# A nanobody against a Verrucomicrobiota transcriptional regulator

The target, a transcriptional regulator from Verrucomicrobiota or one domain of it: MALTRDYKETVVARIQRDPKFARLFYAGAIEMLLEGDTAGGLSRLRDLVHAEITFKELARQTGLGEKTLHRMLHRKGNPTARNLGLIVKRIGEDLGITPRVEVGAAR

The starting nanobody: EVQLVESGGGLVQAGESLRLSCAASGSLFNPHTWGWYRQPPGKQREGVAAITIDDTTTYAESVKGRFAISKANAKNTVYLQMNSLRPEDTAVYYCKVSKHGVEYWGQGTQVTVSS

Here is the predicted structure of the unmutated complex.
């Protein structure tokens, strides 16, 4: 017997309501990419675009096609370094933050 | 600092139309929700229409089919098209935007519908 649930909060809704979560989610996307988890990193960037900009508005701002942007951020996507950097930058601007990278010794 | 500037209110006769505009200025980018609210004389403020960042719209039952909300992202502006106006639509209309749980309100614009 399946239980019916009213709902659960989507990641998109949580990003929109909780700016601390949104910042950590953004930082996590970058970390995933640096660790080689491309699918995870792109998936988080996709959720951030949905929550903070939309693909329609990102297309308008960048001049890139909306379908092209969706393909870039699909889990099997392969955006150029230029386009990935632009997308990361636009999300950071919307959140009012700039990522900073620290390099430490391996454990 | 964010400021909301409403325009388009006024005095009209029943059955006529008005279009309200609300432009956001300052450092607010990509609001998560735009909304229109109204306060009829002697009553509490009530929601009229809302549009989310993904263009999902909602309406109060009393205005469905007569009012339409839309936005222009490039102009950072939300609109309320009010058709088939009735005397009970008389109110001060307020624009609201929200982002990350912070709400910003306009000063309101008077709409008066005479019979």
């Amino acid at each position: 017997m399946a239980l019916t649930r009213d709902y659960k909060e989507t990641v998109v809704a949580r990003i929109q309501r909780d700016p601390k979560f949104a910042r950590l989610f953004y930082a996590g996307a970058i970390e995933m990419l640096l660790e080689g988890d491309t699918a995870g990193g792109l998936s988080r960037l996709r959720d951030l675009v949905h929550a903070e900009i939309t693909f329609k508005e990102l297309a308008r701002q960048t001049g890139l096609g909306e379908k092209t942007l969706h393909r870039m951020l699909h889990r099997k996507g392969n955006p150029t370094a230029r386009n990935l950097g632009l997308i990361v930058k636009r999300i950071g601007e919307d959140l009012g933050i700039t990522p900073r990278v620290e390099v430490g010794a391996a454990r | 600092e964010v400021q909301l500037v409403e325009s388009g209110g006024g005095l009209v006769q029943a059955g006529e139309s008005l279009r309200l505009s609300c432009a956001a200025s300052g450092s607010l980018f990509n609001p998560h929700t735009w909304g229109w609210y109204r306060q009829p004389p002697g009553k509490q403020r009530e929601g009229v229409a809302a549009i989310t960042i993904d263009d999902t719209t909602t309406y109060a039952e009393s205005v469905k089919g007569r009012f339409a909300i839309s936005k222009a992202n490039a102009k950072n502006t939300v609109y309320l098209q009010m058709n088939s106006l009735r005397p009970e639509d008389t109110a001060v209309y307020y624009c609201k935007v929200s982002k990350h749980g912070v709400e910003y309100w306009g000063q309101g614009t008077q709409v008066t519908v005479s019979s």

The site was mostly helical, joining the target's Q16 and P19 to a stretch from E52 to E57 and to the acidic D94. In the nanobody's CDR1, N30 hydrogen-bonded to target D94, and H32 to Q16 and E52. In CDR2, I53 packed against target E52, I53 and T54, while D55 formed a salt bridge with K56. In CDR3, K99 paired with target E52 and D94, and H100 lay against Q16 and P19 while hydrogen-bonding to E52. Framework residue N73 bonded to target E57.

All structures and binding effects here were predicted by a model, and experiments might show otherwise. Numbering runs sequentially along each chain, without an antibody scheme. Each round mutated the parent sequence, meaning the best design up to that point.

## The loops around target E52 and D94

Round 1 changed I to E at position 53 and H to Y at position 100. The variant was expected to be a much weaker binder, and it had no reliable pose. Glutamate put a negative charge where isoleucine had packed beside target E52, and tyrosine was probably too long to reproduce the histidine's bond to that same residue. Either could have been responsible.

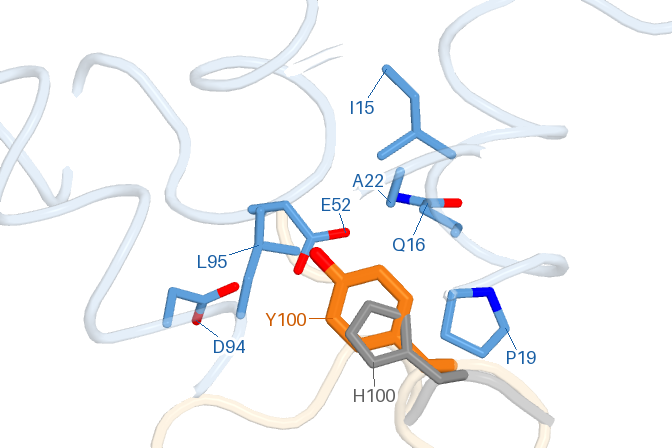
H to Y at position 100, overlaid on the parent's pose near target Q16, P19 and E52, with the old side chain gray, the new one orange and target residues blue. In every panel, a dashed line is a polar contact in that particular model; the text goes by what most predictions agree on, which may be fewer bonds.

Round 2 introduced N to G at position 30 and D to G at position 54. A far weaker binder was expected, and its placement on the target was uncertain. Glycine had no side chain to replace that of N30, which had bonded to target D94, whereas the nanobody's D54 had only grazed T54. Two glycines may also have loosened the loops.

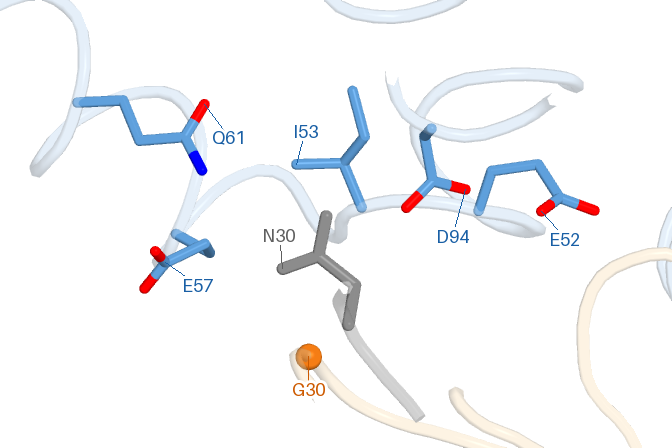
N to G at position 30, near target I53, E57 and D94.

Round 3 combined L to H at position 28 with N to T at position 30. This design was expected to be a stronger binder and became the parent sequence. L28 had made no lasting contact, but H28 bonded through its backbone to target R90, and T30 held target D94 through its own backbone. Elsewhere, the nanobody's A74 settled against R60 and its K99 gained a bond to the backbone of E52, while its D55 lost the salt bridge with K56. The pattern suggested a small reseating of the nanobody, which could not be credited to either mutation alone.

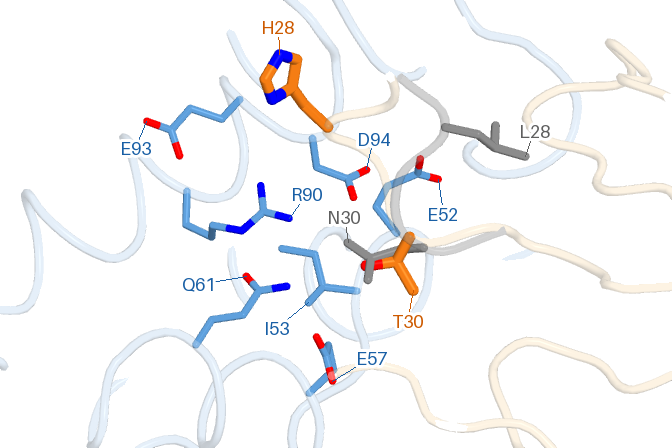
L to H at position 28 and N to T at position 30, with target I53, R90 and D94.

In round 4, D to P at position 54 accompanied H to N at position 100. The result was expected to be a much weaker binder. The parent's H100 had bonded to target E52 and the backbone of I15, and had packed against Q16, P19 and E52. Asparagine kept both bonds and added one to the Q16 backbone, but lost all the packing. P54 merely brushed target T54, and the nanobody's T30 gained contact with target I53. Hydrogen bonds apparently could not stand in for the ring's fit, although proline may also have strained CDR2.

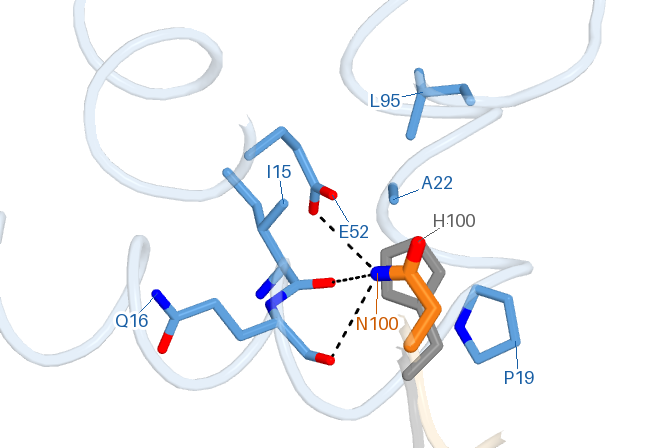
H to N at position 100, among target I15, Q16, P19 and E52.

## The CDR1 edge and its neighbours

Round 5 paired F to M at position 29 with K to N at position 99. Expected to be a far weaker binder, the variant could not be placed with confidence. F29 had rested against target D94, and K99 had formed salt bridges with both E52 and D94. Short, neutral asparagine could not supply that charge, a plausible cause, though the loss of the aromatic ring may have contributed.

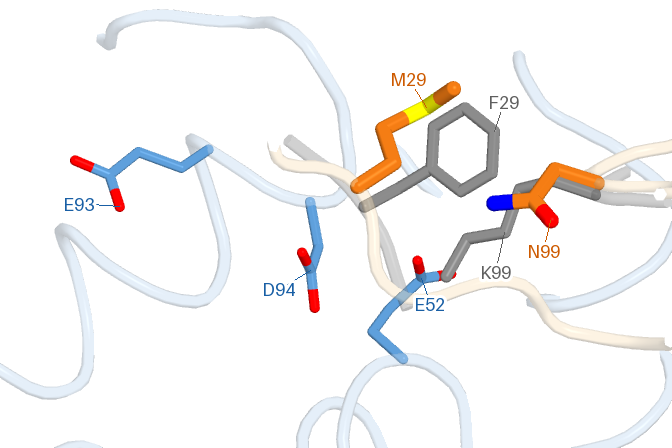
F to M at position 29 and K to N at position 99, beside target E52, E93 and D94.

Round 6 brought F to Y at position 29 and D to L at position 54. This too was expected to be a much weaker binder, with no dependable pose. Tyrosine added only a hydroxyl to the ring that had packed on target D94, and the nanobody's D54 had held no stable contact. The contacts did not explain so large a change.

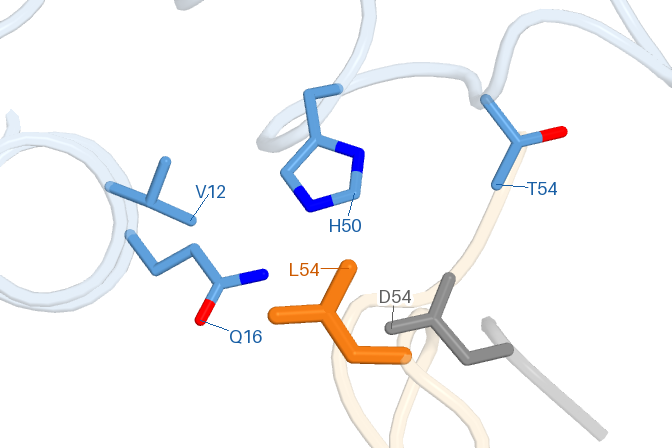
D to L at position 54, near target Q16, H50 and T54.

For round 7, the mutations were F to R at position 29 and H to I at position 100. The pair was expected to make a far weaker binder, and no convincing complex emerged. Arginine might have suited the charge of target D94, but it replaced a hydrophobic ring that had packed there. Isoleucine's side chain, meanwhile, could make none of the histidine's hydrogen bonds.

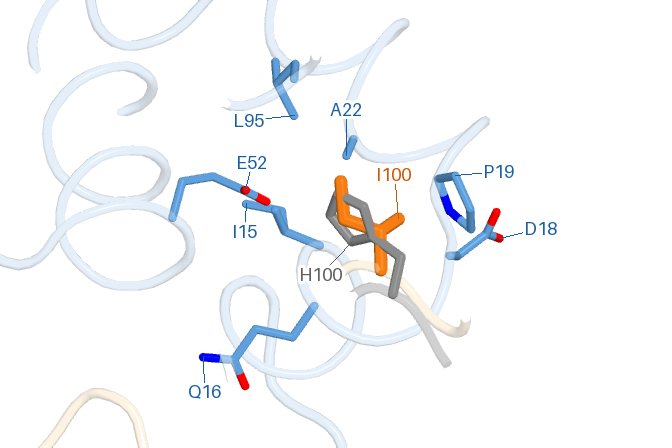
H to I at position 100, facing target I15, Q16, P19 and E52.

Round 8 changed T to K at position 30 and I to T at position 53. A much weaker binder was expected, and the pose was unresolved. T30 had bonded to target D94 through its backbone, so a long lysine was not needed for that link and may have crowded it. Threonine offered less nonpolar surface than isoleucine to target residues 52 to 54.

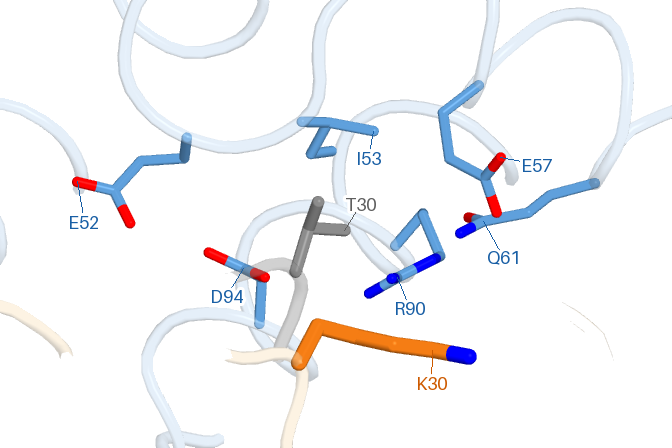
T to K at position 30, near target I53, E57 and D94.

## The surface along target residues 51 to 54

Round 9 substituted H to Y at position 32 and I to F at position 53. The design was expected to be a far weaker binder and lacked a trustworthy pose. The nanobody's H32 had packed on target Q16 and bonded to E52 and to the backbones of Q16 and A51. Tyrosine was unlikely to reproduce that geometry, and two larger rings may have overfilled the space.

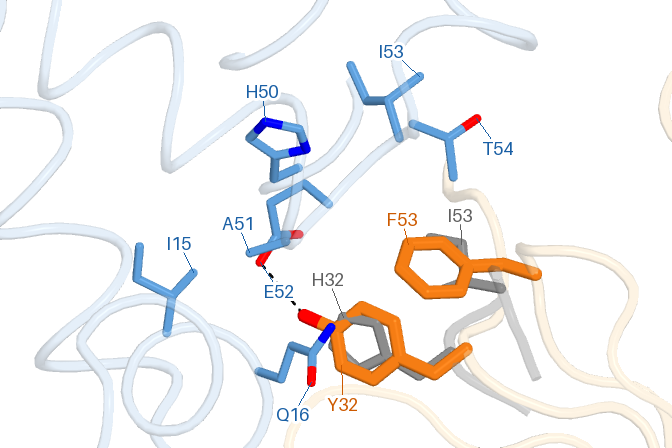
H to Y at position 32 and I to F at position 53, against target Q16, A51, E52 and T54.

In round 10, F to D at position 29 came with I to T at position 53. Again the expectation was a much weaker binder, without a settled placement. Aspartate brought a like charge to where phenylalanine had met target D94, and threonine made the nanobody's contact with residues 52 to 54 smaller and more polar.

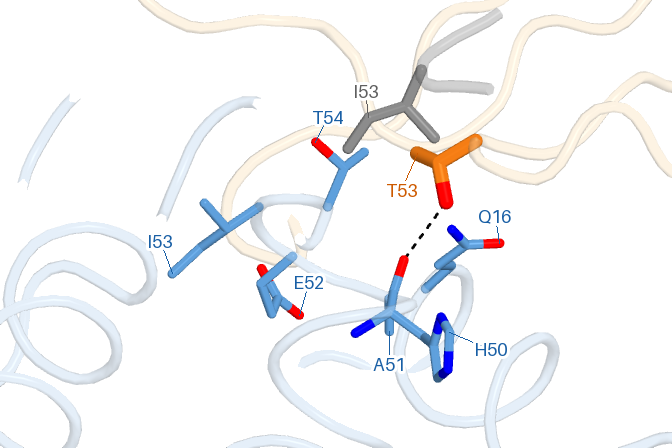
I to T at position 53, beside target E52, I53 and T54.

## The margins and centre of the binding surface

Round 11 made the mutations T to I at position 33 and S to Q at position 98. The variant was expected to be a stronger binder, and both were carried forward. Neither position made a persistent contact with the target before or after, so the contacts gave no explanation. Lying next to the nanobody's H32 and K99, the new residues may have supported the loops from within.

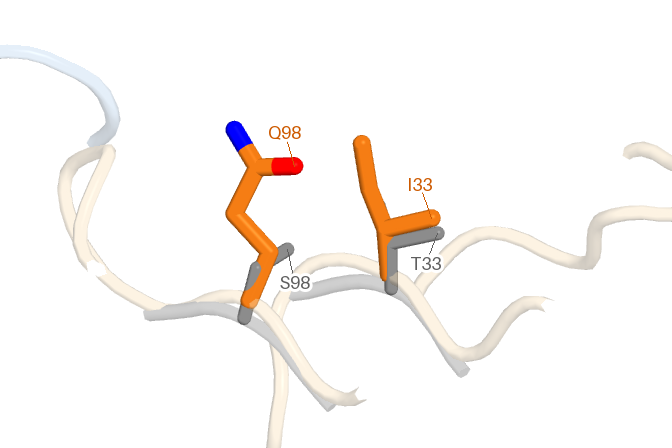
T to I at position 33 and S to Q at position 98, with no target residue near enough to be drawn.

Round 12 joined D to Y at position 54 with K to V at position 99. A far weaker binder was expected, and no firm pose was found. The nanobody's D54 had only skimmed target T54, whereas K99 had paired with E52 and D94. Like asparagine earlier, valine probably left those two acids without a compensating charge, though the bulky tyrosine could also have interfered.

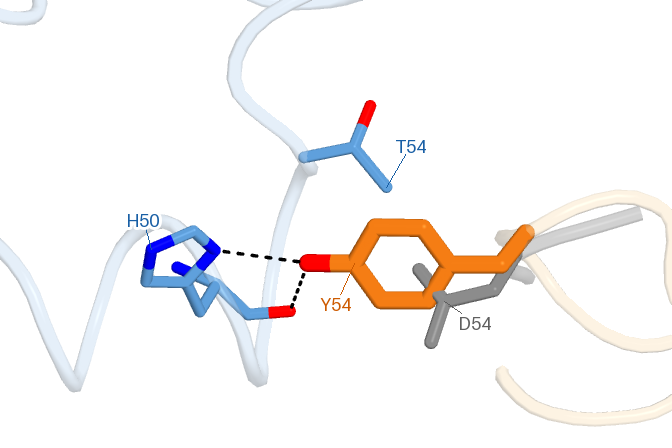
D to Y at position 54, near target H50 and T54.

Round 13 changed F to S at position 29 and I to G at position 53. This variant was expected to be a much weaker binder, and its position on the target was unclear. The mutations stripped away two hydrophobic side chains, one that had packed on target D94 and one that had covered residues 52 to 54.

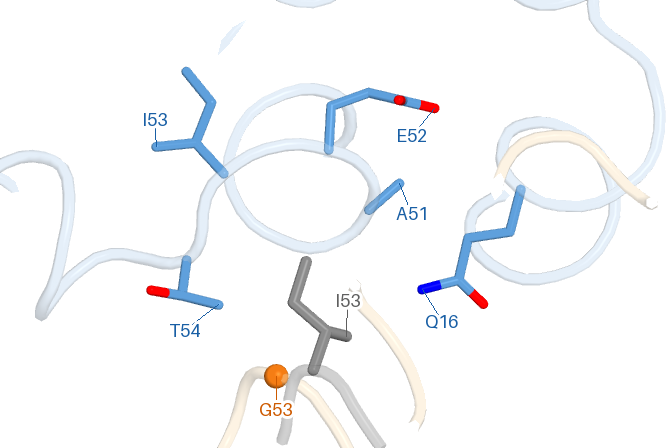
I to G at position 53, opposite target E52, I53 and T54.

Round 14 used I to L at position 53 and H to F at position 100. The product was expected to be a far weaker binder, with no credible pose. Phenylalanine kept a ring for target Q16 and P19, but its side chain could not hydrogen-bond to E52. Leucine matched isoleucine in size, yet its different branching may have fitted residues 52 to 54 poorly.

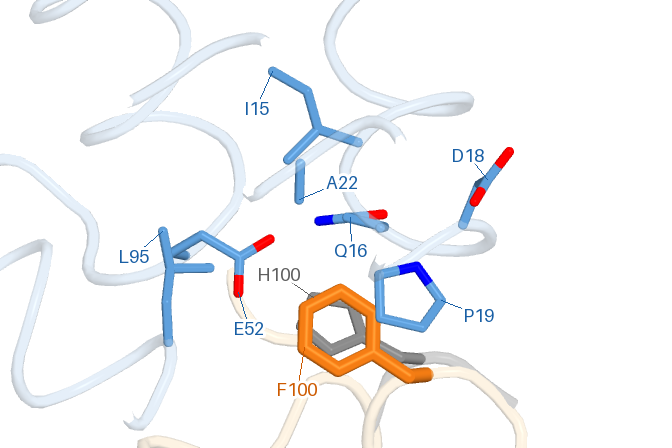
H to F at position 100, beside target Q16, P19 and E52.

Round 15 combined T to V at position 30 with G to T at position 101. Expected to be a stronger binder, this design became the parent sequence. Valine kept the backbone bond to target D94 and added packing against target I53, plausibly because a methyl group in place of the hydroxyl suited that nonpolar neighbour. G101 had lightly touched target Q16, and T101 lay just within reach of R17 and P19. The new packing was the more visible change, but the two mutations were never separated.

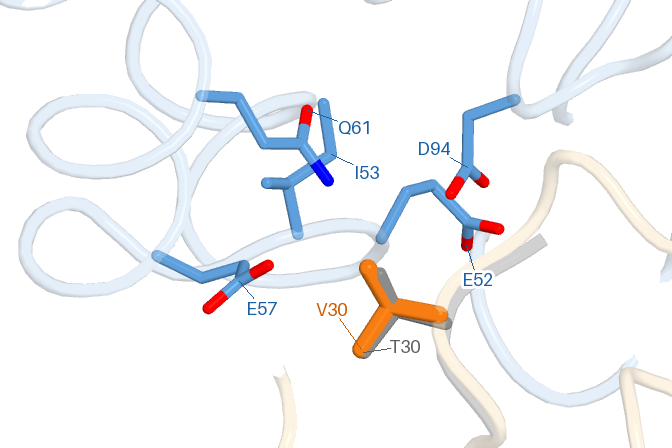
T to V at position 30, between target I53 and D94.

Round 16 introduced I to V at position 53 and H to K at position 100. The variant was expected to be a much weaker binder and had no secure pose. Valine shortened the side chain that had covered target residues 52 to 54. Lysine could in principle pair with target E52, but it lacked the flat ring that had lain against Q16 and P19.

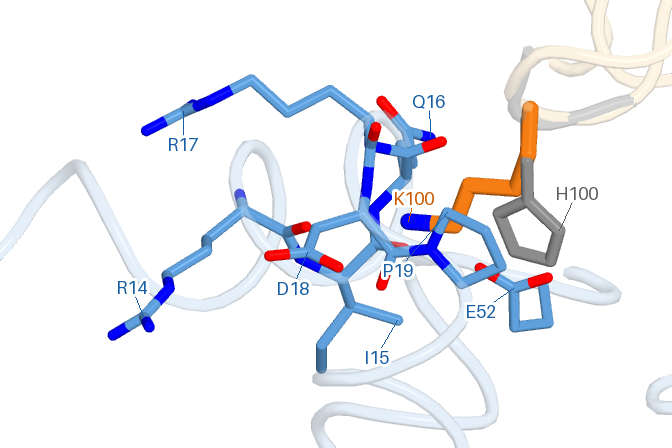
H to K at position 100, overlaid on the parent's pose near target Q16, P19 and E52.

## What the target asked of a binder

The best design came from round 15: EVQLVESGGGLVQAGESLRLSCAASGSHFVPHIWGWYRQPPGKQREGVAAITIDDTTTYAESVKGRFAISKANAKNTVYLQMNSLRPEDTAVYYCKVQKHTVEYWGQGTQVTVSS

It differed from the start by H28, V30, I33, Q98 and T101. It was expected to be a much stronger binder than the starting nanobody, and its interface was modelled with confidence.

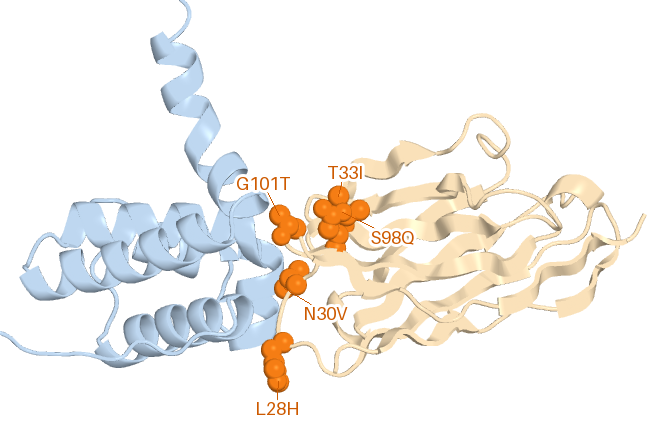
The whole final complex, with the target pale blue, the nanobody pale orange and side chains that differ from the start as orange spheres.

The predictions favored an interface centred on the target's E52 and D94. On the nanobody, K99 supplied a long, positive side chain that reached both. H32 and H100 provided compact rings that could pack on Q16 and hydrogen-bond to E52, with H100 also covering P19. Isoleucine at 53 fitted target residues 52 to 54, and phenylalanine at 29 lay against D94. Position 30 did best with a small, branched, nonpolar residue that met target I53 while its backbone bonded to D94. Framework residues N73 and A74 extended the contact to target E57 and R60.

The predictions argued against removing the charge at 99, trading either histidine for a side chain that only packed or only bonded, and replacing F29 or I53, even conservatively. Every variant altered at position 54 also fared poorly, despite that residue's minimal contact. Because mutations always came in pairs, these cautions were inferences from recurring patterns. The predicted gains came from adjusting residues beside the central contacts while leaving those contacts in place.